Designing a nanobody against a folate pathway kinase

The nanobody covers a surface of strands, flanking helices and loops on 2-amino-4-hydroxy-6-hydroxymethyldihydropteridine diphosphokinase from Gammaproteobacteria. This surface mixes acidic, basic and hydrophobic side chains.

Target sequence: MIVYLGVGSNIDADHHINIAKQAIQTYYPSSQFSRTFESEAVGFVGDNFLNLVAEIETSTPLEQLIEDIKHLEDQLGRVRGGEKFSSRTIDIDILLYGDLICEKPIVLPRDEILENAYVLWPLSEMRPLLKVPGSNQTYSQKWQAFNKDSQKIVPLDKNG

Starting nanobody: QVQLVESGGGVVQPGRSLRLSCAASGFTVSRYDMGWYRQAPGKQRELVAYIDSYRGEIRYADSVKGRFTISRDNSKNTMYLQMNSLKPEDTAVYYCARGSRYGPGLVYWGQGTQVTVSS

The predicted pose of the binder on its target:
């Protein structure tokens, strides 16, 4: 099963993104990562976000994978409670589980993929021929049609 | 079009309760991160309570834990904030908001409802 994960952070984000990539690679050795993207906080006061998409391969059923990813977040020092709402040490969400469309145990495909540049750009760049589940359109086609002026985001290239 | 309409604010004595409602249209509340924020005079807007769209995880500001409860009724597309044991420091304009998951995405705000706690 090919699974896509959304990874994001805005607390010591470069550090947390790097340790998340290392941990994902350790648990899912065939994992691949998009470029990392940077965006400004919108609607609240906070540090910039760093986001990327990871592709993993697993035979783990969806319900167990949800719990496995939650445990991974916890290992990475995810801060829970008491903090500002939009400040995140690390979040790792399942975006796609193959071509599965469901409402439970979580909603898949995630709505964030088509609504937010910080998901759509990295996914469409990484897998331009991947089709939206239940559609003949690719994520690259969705990115081409996306209103890019609606959201401020830039790729972050280490060493160039 | 996304709209959020708060109601249920008012003037109450300390120790009393209020229930705020946030009626949503243009989207399904269960599919988005939803939260209650408040802004007291001269202060920045702060998170009060939050429920995520991923696993339904709920978070509270430390100042309201044990007193406030966030919930949603998906059949009415409405989010609630039950506020018990109200204190004068809870006085603020309360806003509901639709946030985005693990990123800066668009945040939509309601118009706000005033809560005043005074003796």
């Amino acid at each position: 099963m090919i699974v896509y994960l959304g990874v994001g952070s805005n607390i010591d984000a470069d550090h947390h993104i790097n340790i998340a990539k290392q941990a994902i690679q350790t648990y899912y050795p065939s994992s691949q990562f998009s470029r990392t993207f940077e965006s400004e906080a919108v609607g609240f006061v906070g540090d910039n976000f760093l986001n990327l998409v990871a592709e993993i391969e697993t035979s783990t059923p969806l319900e167990q994978l949800i719990e496995d990813i939650k445990h991974l977040e916890d290992q990475l020092g995810r801060v829970r409670g008491g903090e500002k709402f939009s400040s995140r040490t690390i979040d790792i969400d399942i975006l796609l589980y193959g071509d599965l469309i469901c409402e439970k145990p979580i909603v898949l495909p995630r709505d964030e993929i088509l609504e937010n540049a910080y998901v759509l750009w990295p996914l469409s760049e990484m897998r331009p021929l991947l089709k939206v589940p239940g559609s003949n359109q690719t994520y690259s086609q969705k990115w081409q049609a996306f209103n890019k002026d609606s959201q401020k985001i830039v790729p972050l290239d280490k060493n160039g | 079009q996304v709209q959020l309409v708060e109601s249920g604010g008012g003037v109450v004595q300390p120790g009393r309760s209020l229930r705020l409602s946030c009626a949503a249209s243009g989207f399904t509340v269960s599919r988005y991160d939803m939260g209650w924020y408040r802004q007291a005079p001269g202060k920045q807007r702060e998170l009060v309570a939050y429920i995520d769209s991923y696993r339904g995880e709920i978070r509270y500001a430390d100042s309201v834990k044990g007193r406030f409860t966030i919930s949603r009724d998906n059949s009415k597309n409405t989010m609630y904030l039950q506020m018990n044991s109200l204190k004068p420091e809870d006085t603020a304009v309360y806003y509901c908001a639709r946030g985005s998951r693990y990123g800066p995405g668009l945040v939509y705000w309601g118009q706000g409802t005033q809560v005043t706690v005074s003796s």

All structures and binding outcomes here are computational predictions, and none has been measured. Numbering is sequential along each chain and follows no antibody scheme. Each variant is compared with the parent sequence, the best design so far. Substitutions are always in the binder, whose binding loops are CDR1, CDR2 and CDR3.

1. What does Y102G+L106K do in CDR3? The variant scores above the starting design and becomes the parent sequence. Y102 lies against target G6, D91, D93, L95, Y118 and V119; glycine gives this up but keeps the backbone hydrogen bond to target N51. L106 only grazes target N116, and lysine finds no lasting partner. The ring may fit poorly despite its contacts, though neither substitution is tested alone.

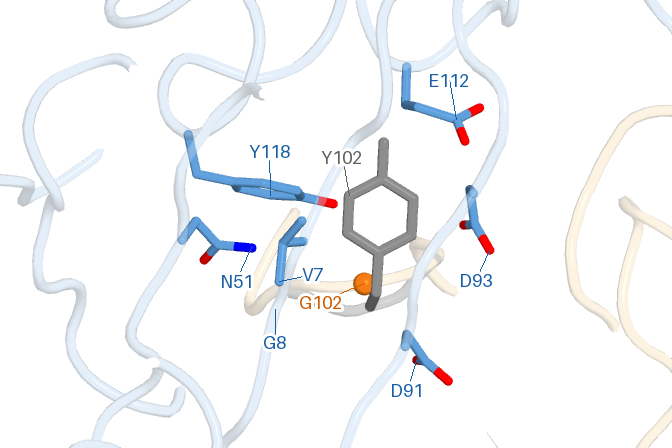
Y102G near target N51, D91, D93 and Y118, with the old side chain gray, the new orange and target residues blue. The close-ups each come from a single predicted structure, whose polar contacts are dashed; the text goes by what most predictions agree on, which may be fewer bonds.

2. How does CDR3 respond to the larger residues of S100Y+G102H+G105M? It scores far below the parent sequence, which stays. Y100 hydrogen-bonds to target E115, H102 to target D93, and M105 rests against target N116 and Y118. These added contacts do not explain the drop, though the bulk may strain the loop.

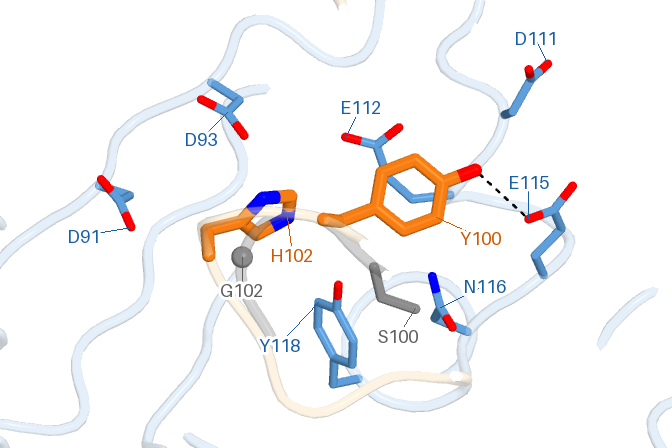
G102H and S100Y with target D91, D93, E112, E115 and N116.

3. What about isoleucines in CDR2 and CDR3, R59I+G103I? This pair falls far below the parent sequence and is dropped. Beforehand, R59 touches target S87, and G103 skims target F49, N51 and Y118. The variant cannot be placed reliably, so crowding at 103 is only a possibility.

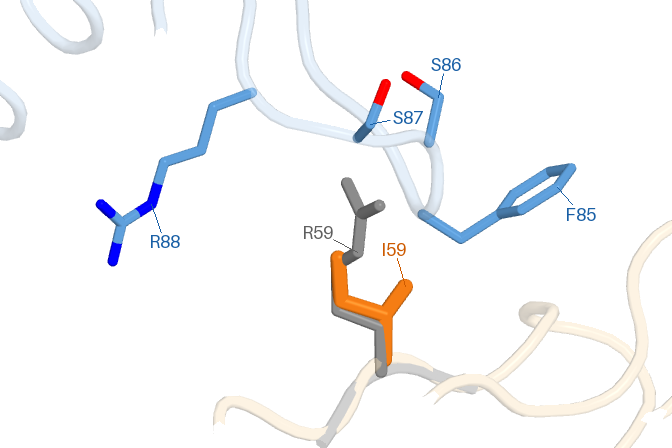
R59I laid onto the earlier design's pose, near target F85, S86, S87 and R88.

4. Where does the more hydrophobic Y54F+G102V land? Far below the parent sequence, and it is discarded. In CDR2, Y54 nestles against target D93, I94, I106 and R110 and hydrogen-bonds to the I94 backbone. Phenylalanine lacks the hydroxyl for that bond, and valine restricts the backbone at 102. Either could matter, but there is no dependable model of the complex.

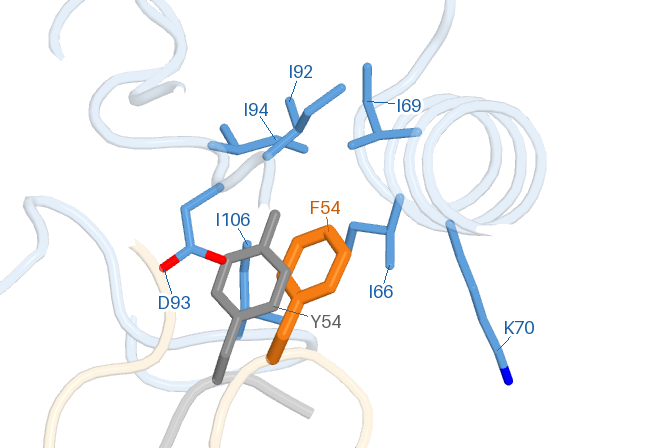
Y54F among target D93, I94 and I106.

5. How does R55Y+G102Y+V107I fare? It scores below the parent sequence and is not kept. In a shifted pose, Y55 in CDR2 retains arginine's packing with target I66 and K70, while the salt bridge to target E73 becomes a hydrogen bond. I107 meets target F85, and Y102 regains its broad contacts. The result fits a preference for glycine at 102 without isolating it.

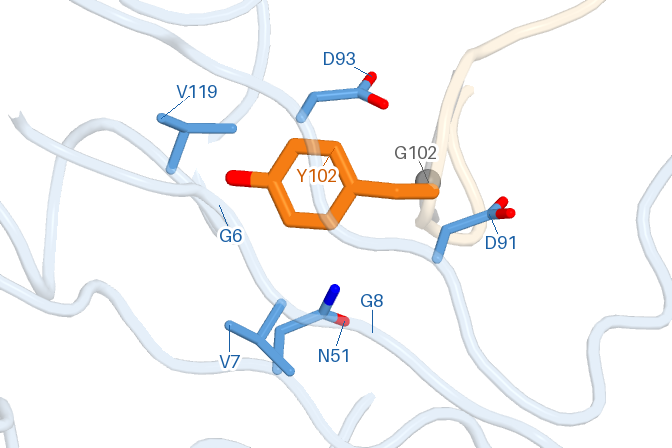
G102Y with target G6, V7, N51, D91, D93 and V119.

6. What follows from the modest substitutions R31K+G103S? The score is far below that of the parent sequence, which stands. R31 in CDR1 forms salt bridges with target E103 and D111; lysine keeps the charge but lacks arginine's forked tip. Even serine may be too much at 103, although the variant's placement is too uncertain to tell.

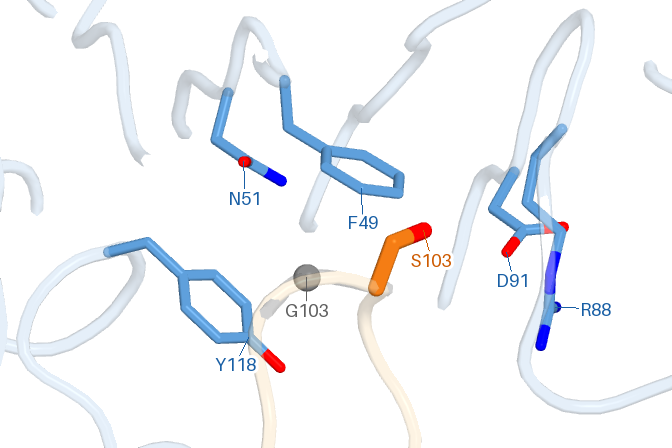
G103S near target F49, N51 and Y118.

7. And the polar CDR3 pair S100T+G103N? It scores far below the parent sequence and is set aside. T100, like serine, only brushes target N116 and Y118. N103 settles against that same tyrosine, but binder G102 loses its backbone bond to target N51, suggesting that the loop is displaced.

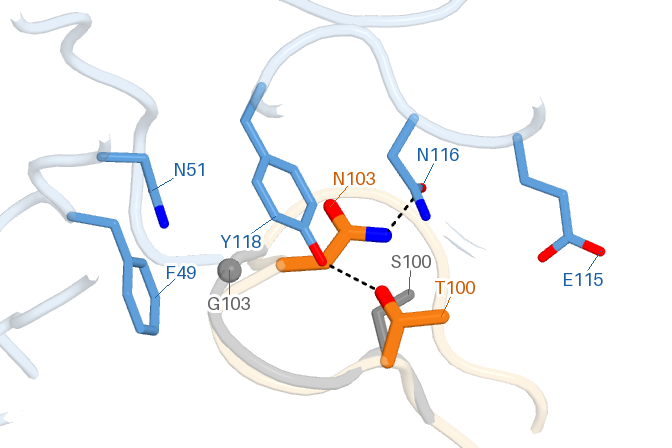
G103N and S100T with target F49, N51, N116 and Y118.

8. What if that threonine has a different companion, in S100T+G102I? The variant comes in below the parent sequence, which is retained. T100 gains a backbone bond to target R88, and I102 contacts target G6, D91, D93 and Y118, while binder Y54 leaves target R110. Filling the space at 102 again appears to bring no net benefit.

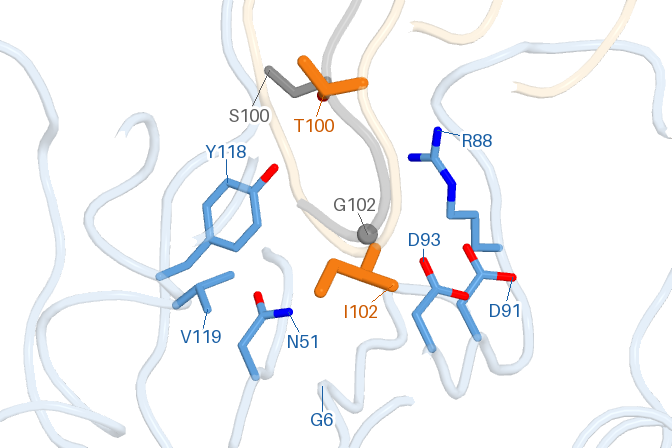
G102I and S100T with target G6, R88, D91, D93 and Y118.

9. How does CDR2 take S53M+R55G? The result is far below the parent sequence, so neither is kept. Methionine touches target R110 but loses serine's hydrogen bond to it, and glycine gives up target I66, K70 and E73. The binder shifts, and its Y54 loses the bond to target I94, so CDR2 may be less firmly anchored.

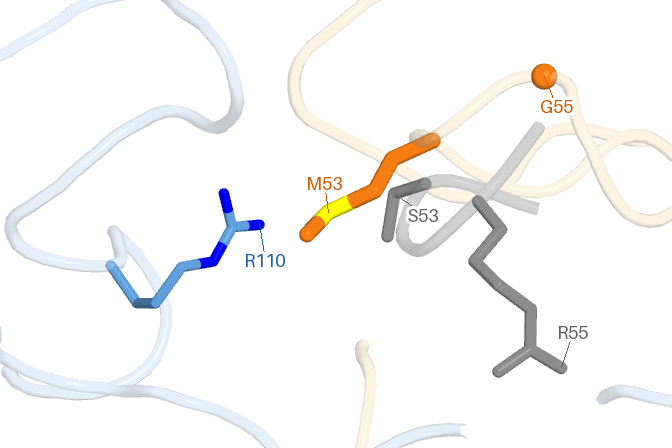
R55G and S53M near target R110, with the old binder laid onto the new pose.

10. What comes of changing every binding loop with R31H+E57D+G103L? It scores far below the parent sequence and is dropped. Mostly neutral histidine is a weak substitute in R31's salt bridges, aspartate may fall short of E57's partner, target R88, and leucine adds bulk at 103. With no trustworthy pose, these remain inferences.

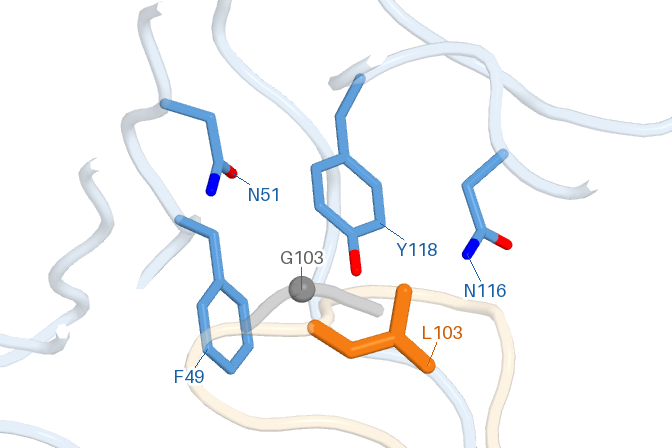
G103L near target F49, N51, N116 and Y118.

11. How do smaller side chains in CDR1 and CDR2, Y32V+R55S, compare? They score far below the parent sequence, which stays. Y32 leans on target E115 and hydrogen-bonds to it, while R55 holds the target helix around K70. Neither replacement keeps a stable contact and the pose moves, plausibly because both lack the reach.

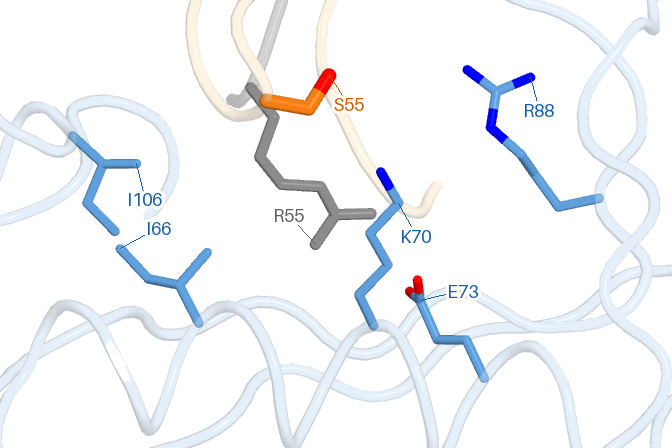
R55S with target I66, K70 and E73.

12. What happens in CDR3 with S100D+P104G? It scores above the parent sequence and replaces it. D100 turns a glancing contact with target N116 into a hydrogen bond, despite nearby acidic target E112 and E115. G104 exchanges proline's packing against target S39, E40, F49 and Y118 for a backbone bond to target R88. The pose shifts, and binder G103 takes over from G102 in bonding to target N51. Added flexibility may let the loop settle, but the substitutions share the credit.

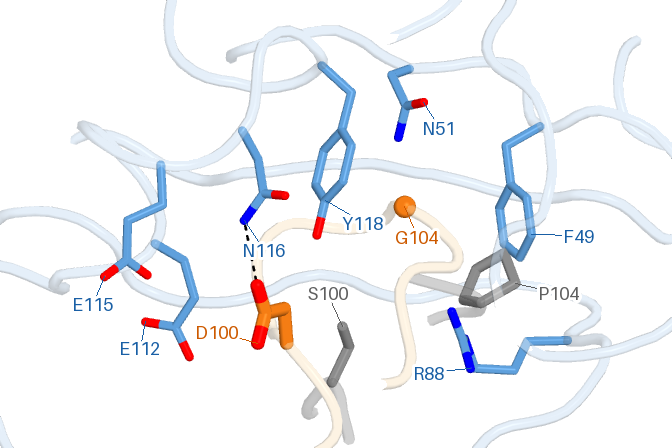
P104G and S100D near target F49, R88, E112 and N116, with the old binder laid onto the new pose.

13. What do rings in CDR3, R101H+G103Y+G105F, bring? A score far below the parent sequence, which is unchanged. In the parent, R101 forms a salt bridge with target D93, while the backbones of G103 and G105 bond to target N51 and V42, respectively. Rings might block this close approach, but no credible pose is available to confirm it.

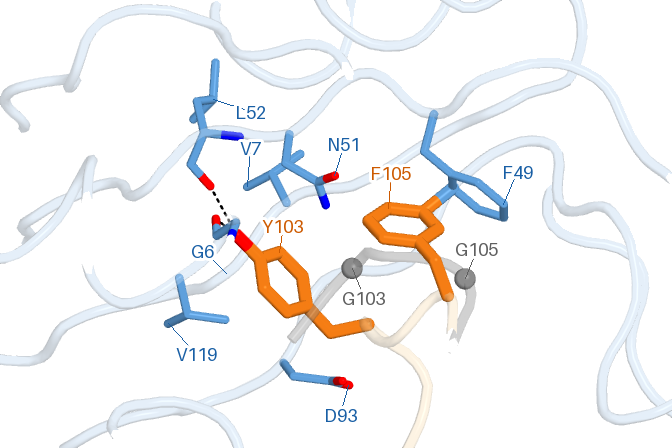
G103Y and G105F with target F49, N51, D93 and Y118.

14. How does a less positive CDR2, Y50D+R55Y+R59H, perform? It scores above the parent sequence, and all three substitutions carry forward. D50 keeps tyrosine's contact with target K84, though not F85. H59 removes a positive charge near that lysine, and binder D52 gains a salt bridge to it. Y55 lies against target I66 and K70, replacing the salt bridges R55 now makes with target E63 and E67. Better charge matching around target K84 is a plausible reason, since R55Y also appears in the lower-scoring variant 5.

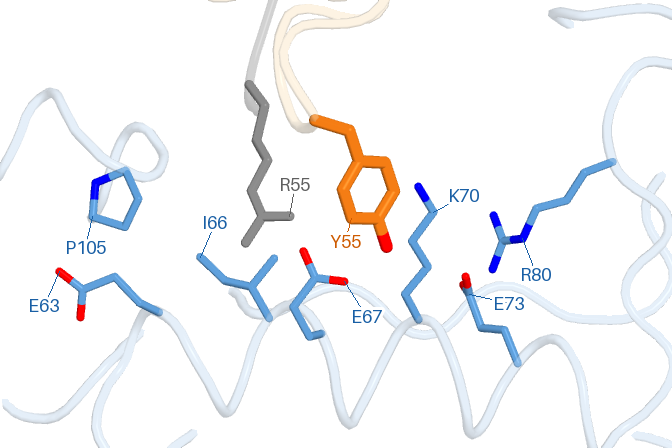
R55Y with target E63, I66, E67 and K70.

15. What is the effect of D50Y+G102R+G103P? The variant lands far below the parent sequence and is discarded. R102 forms a salt bridge with target D93, and P103 contacts target G8, F49, R88 and D91. Y50 still touches target K84, but binder D52 loses its bridge there. The glycines' backbone bonds to target D93 and N51 also go, and these losses may outweigh the gains.

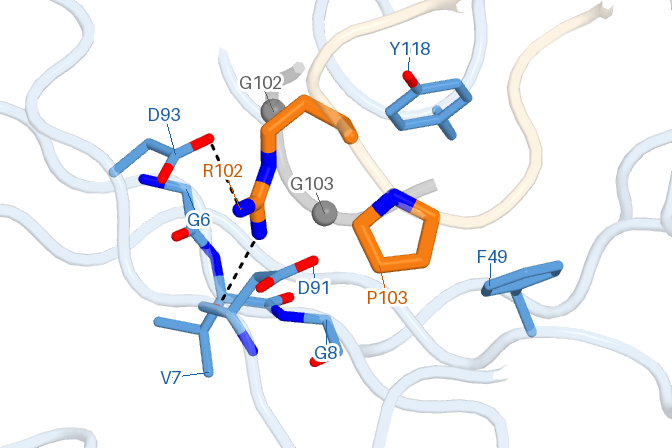
G102R and G103P with target G6, F49, D91, D93 and Y118.

16. What if CDR3 sheds neighbouring charges through D100Y+R101M? It scores far below the parent sequence, so the charges stay. Y100 hydrogen-bonds to target E115 in place of N116. M101 loses the salt bridge to target D93 and the backbone bond to target E112, which probably costs more than relieving like-charge contacts returns.

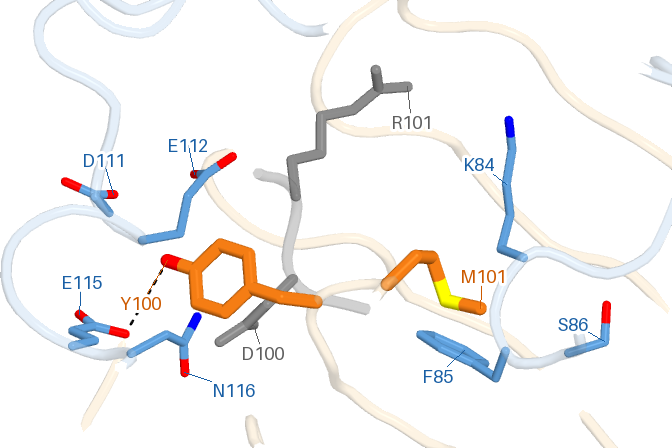
D100Y and R101M with target K84, E112, E115 and N116.

17. Where does Y55T+G103R stand? Far below the parent sequence, and it is not adopted. Threonine offers less surface than tyrosine to target I66 and K70, and arginine adds a long chain where the backbone meets target N51. The prediction yields no reliable arrangement, leaving the cause open.

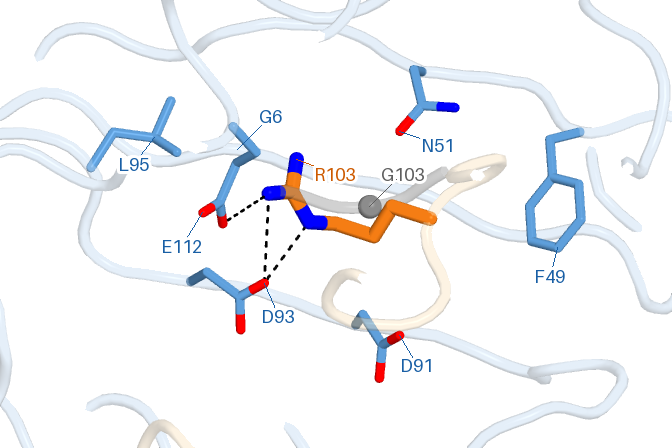
G103R near target F49, N51, D91 and D93.

18. How do long side chains in CDR3, G102R+G103M, turn out? They score far below the parent sequence, which remains. R102 pairs with target D93, but M103 makes only faint contacts and loses glycine's bond to target N51. Binder R31, Y32 and Y37 also lose contacts, suggesting that the disturbance spreads beyond CDR3.

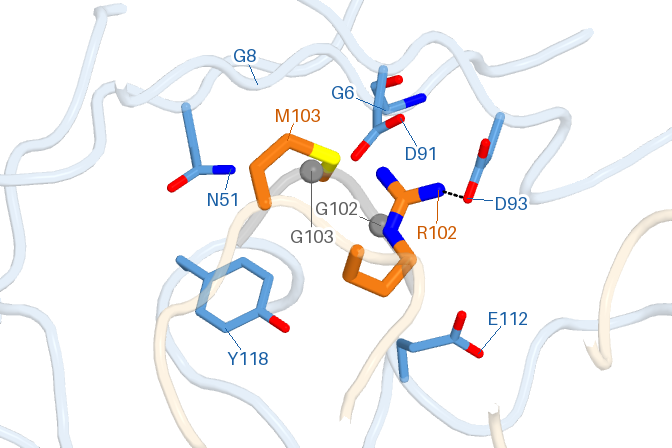
G102R and G103M with target G6, N51, D93 and Y118.

The best design overall is variant 14, which carries Y50D+R55Y+R59H+S100D+Y102G+P104G+L106K. Its predicted binding scores far above that of the start, and its interface is modelled with confidence.

Final sequence: QVQLVESGGGVVQPGRSLRLSCAASGFTVSRYDMGWYRQAPGKQRELVADIDSYYGEIHYADSVKGRFTISRDNSKNTMYLQMNSLKPEDTAVYYCARGDRGGGGKVYWGQGTQVTVSS

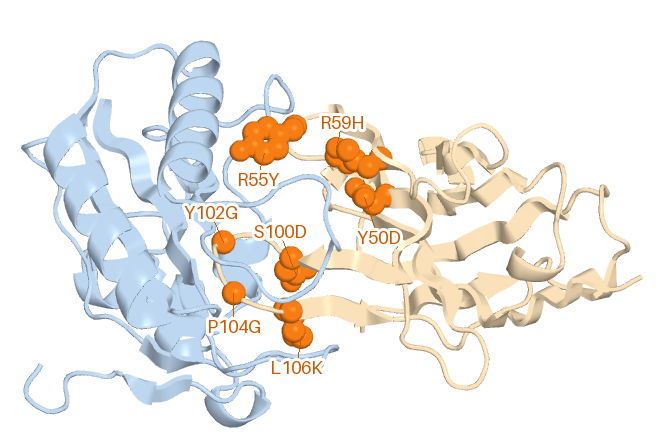
The whole final complex, with the target pale blue, the binder pale orange and side chains that differ from the start as orange spheres.

The predictions favor a CDR3 that meets this target with its backbone. Glycines at 102 to 105 hydrogen-bond to target D93, N51, R88 and V42, respectively. Just before them, arginine at 101 pairs with target D93, and aspartate at 100 bonds to target N116.

Around that loop, the models favor arginine at 31 for target E103 and D111, and tyrosines at 32 and 54 to hydrogen-bond with target E115 and the I94 backbone. Position 55 suits a large side chain that reaches target I66 and K70. Near target K84, the favored combination is acidic residues at 50 and 52 with a mostly neutral one at 59.

The predictions argue against small residues at 55, removing the arginine at 101, and adding side chains at 102 or especially 103, where every replacement belongs to a variant scoring far below its parent. Because substitutions always come in groups, these preferences are inferred from patterns. The clearest is that extra packing in CDR3 is no substitute for room to place its backbone.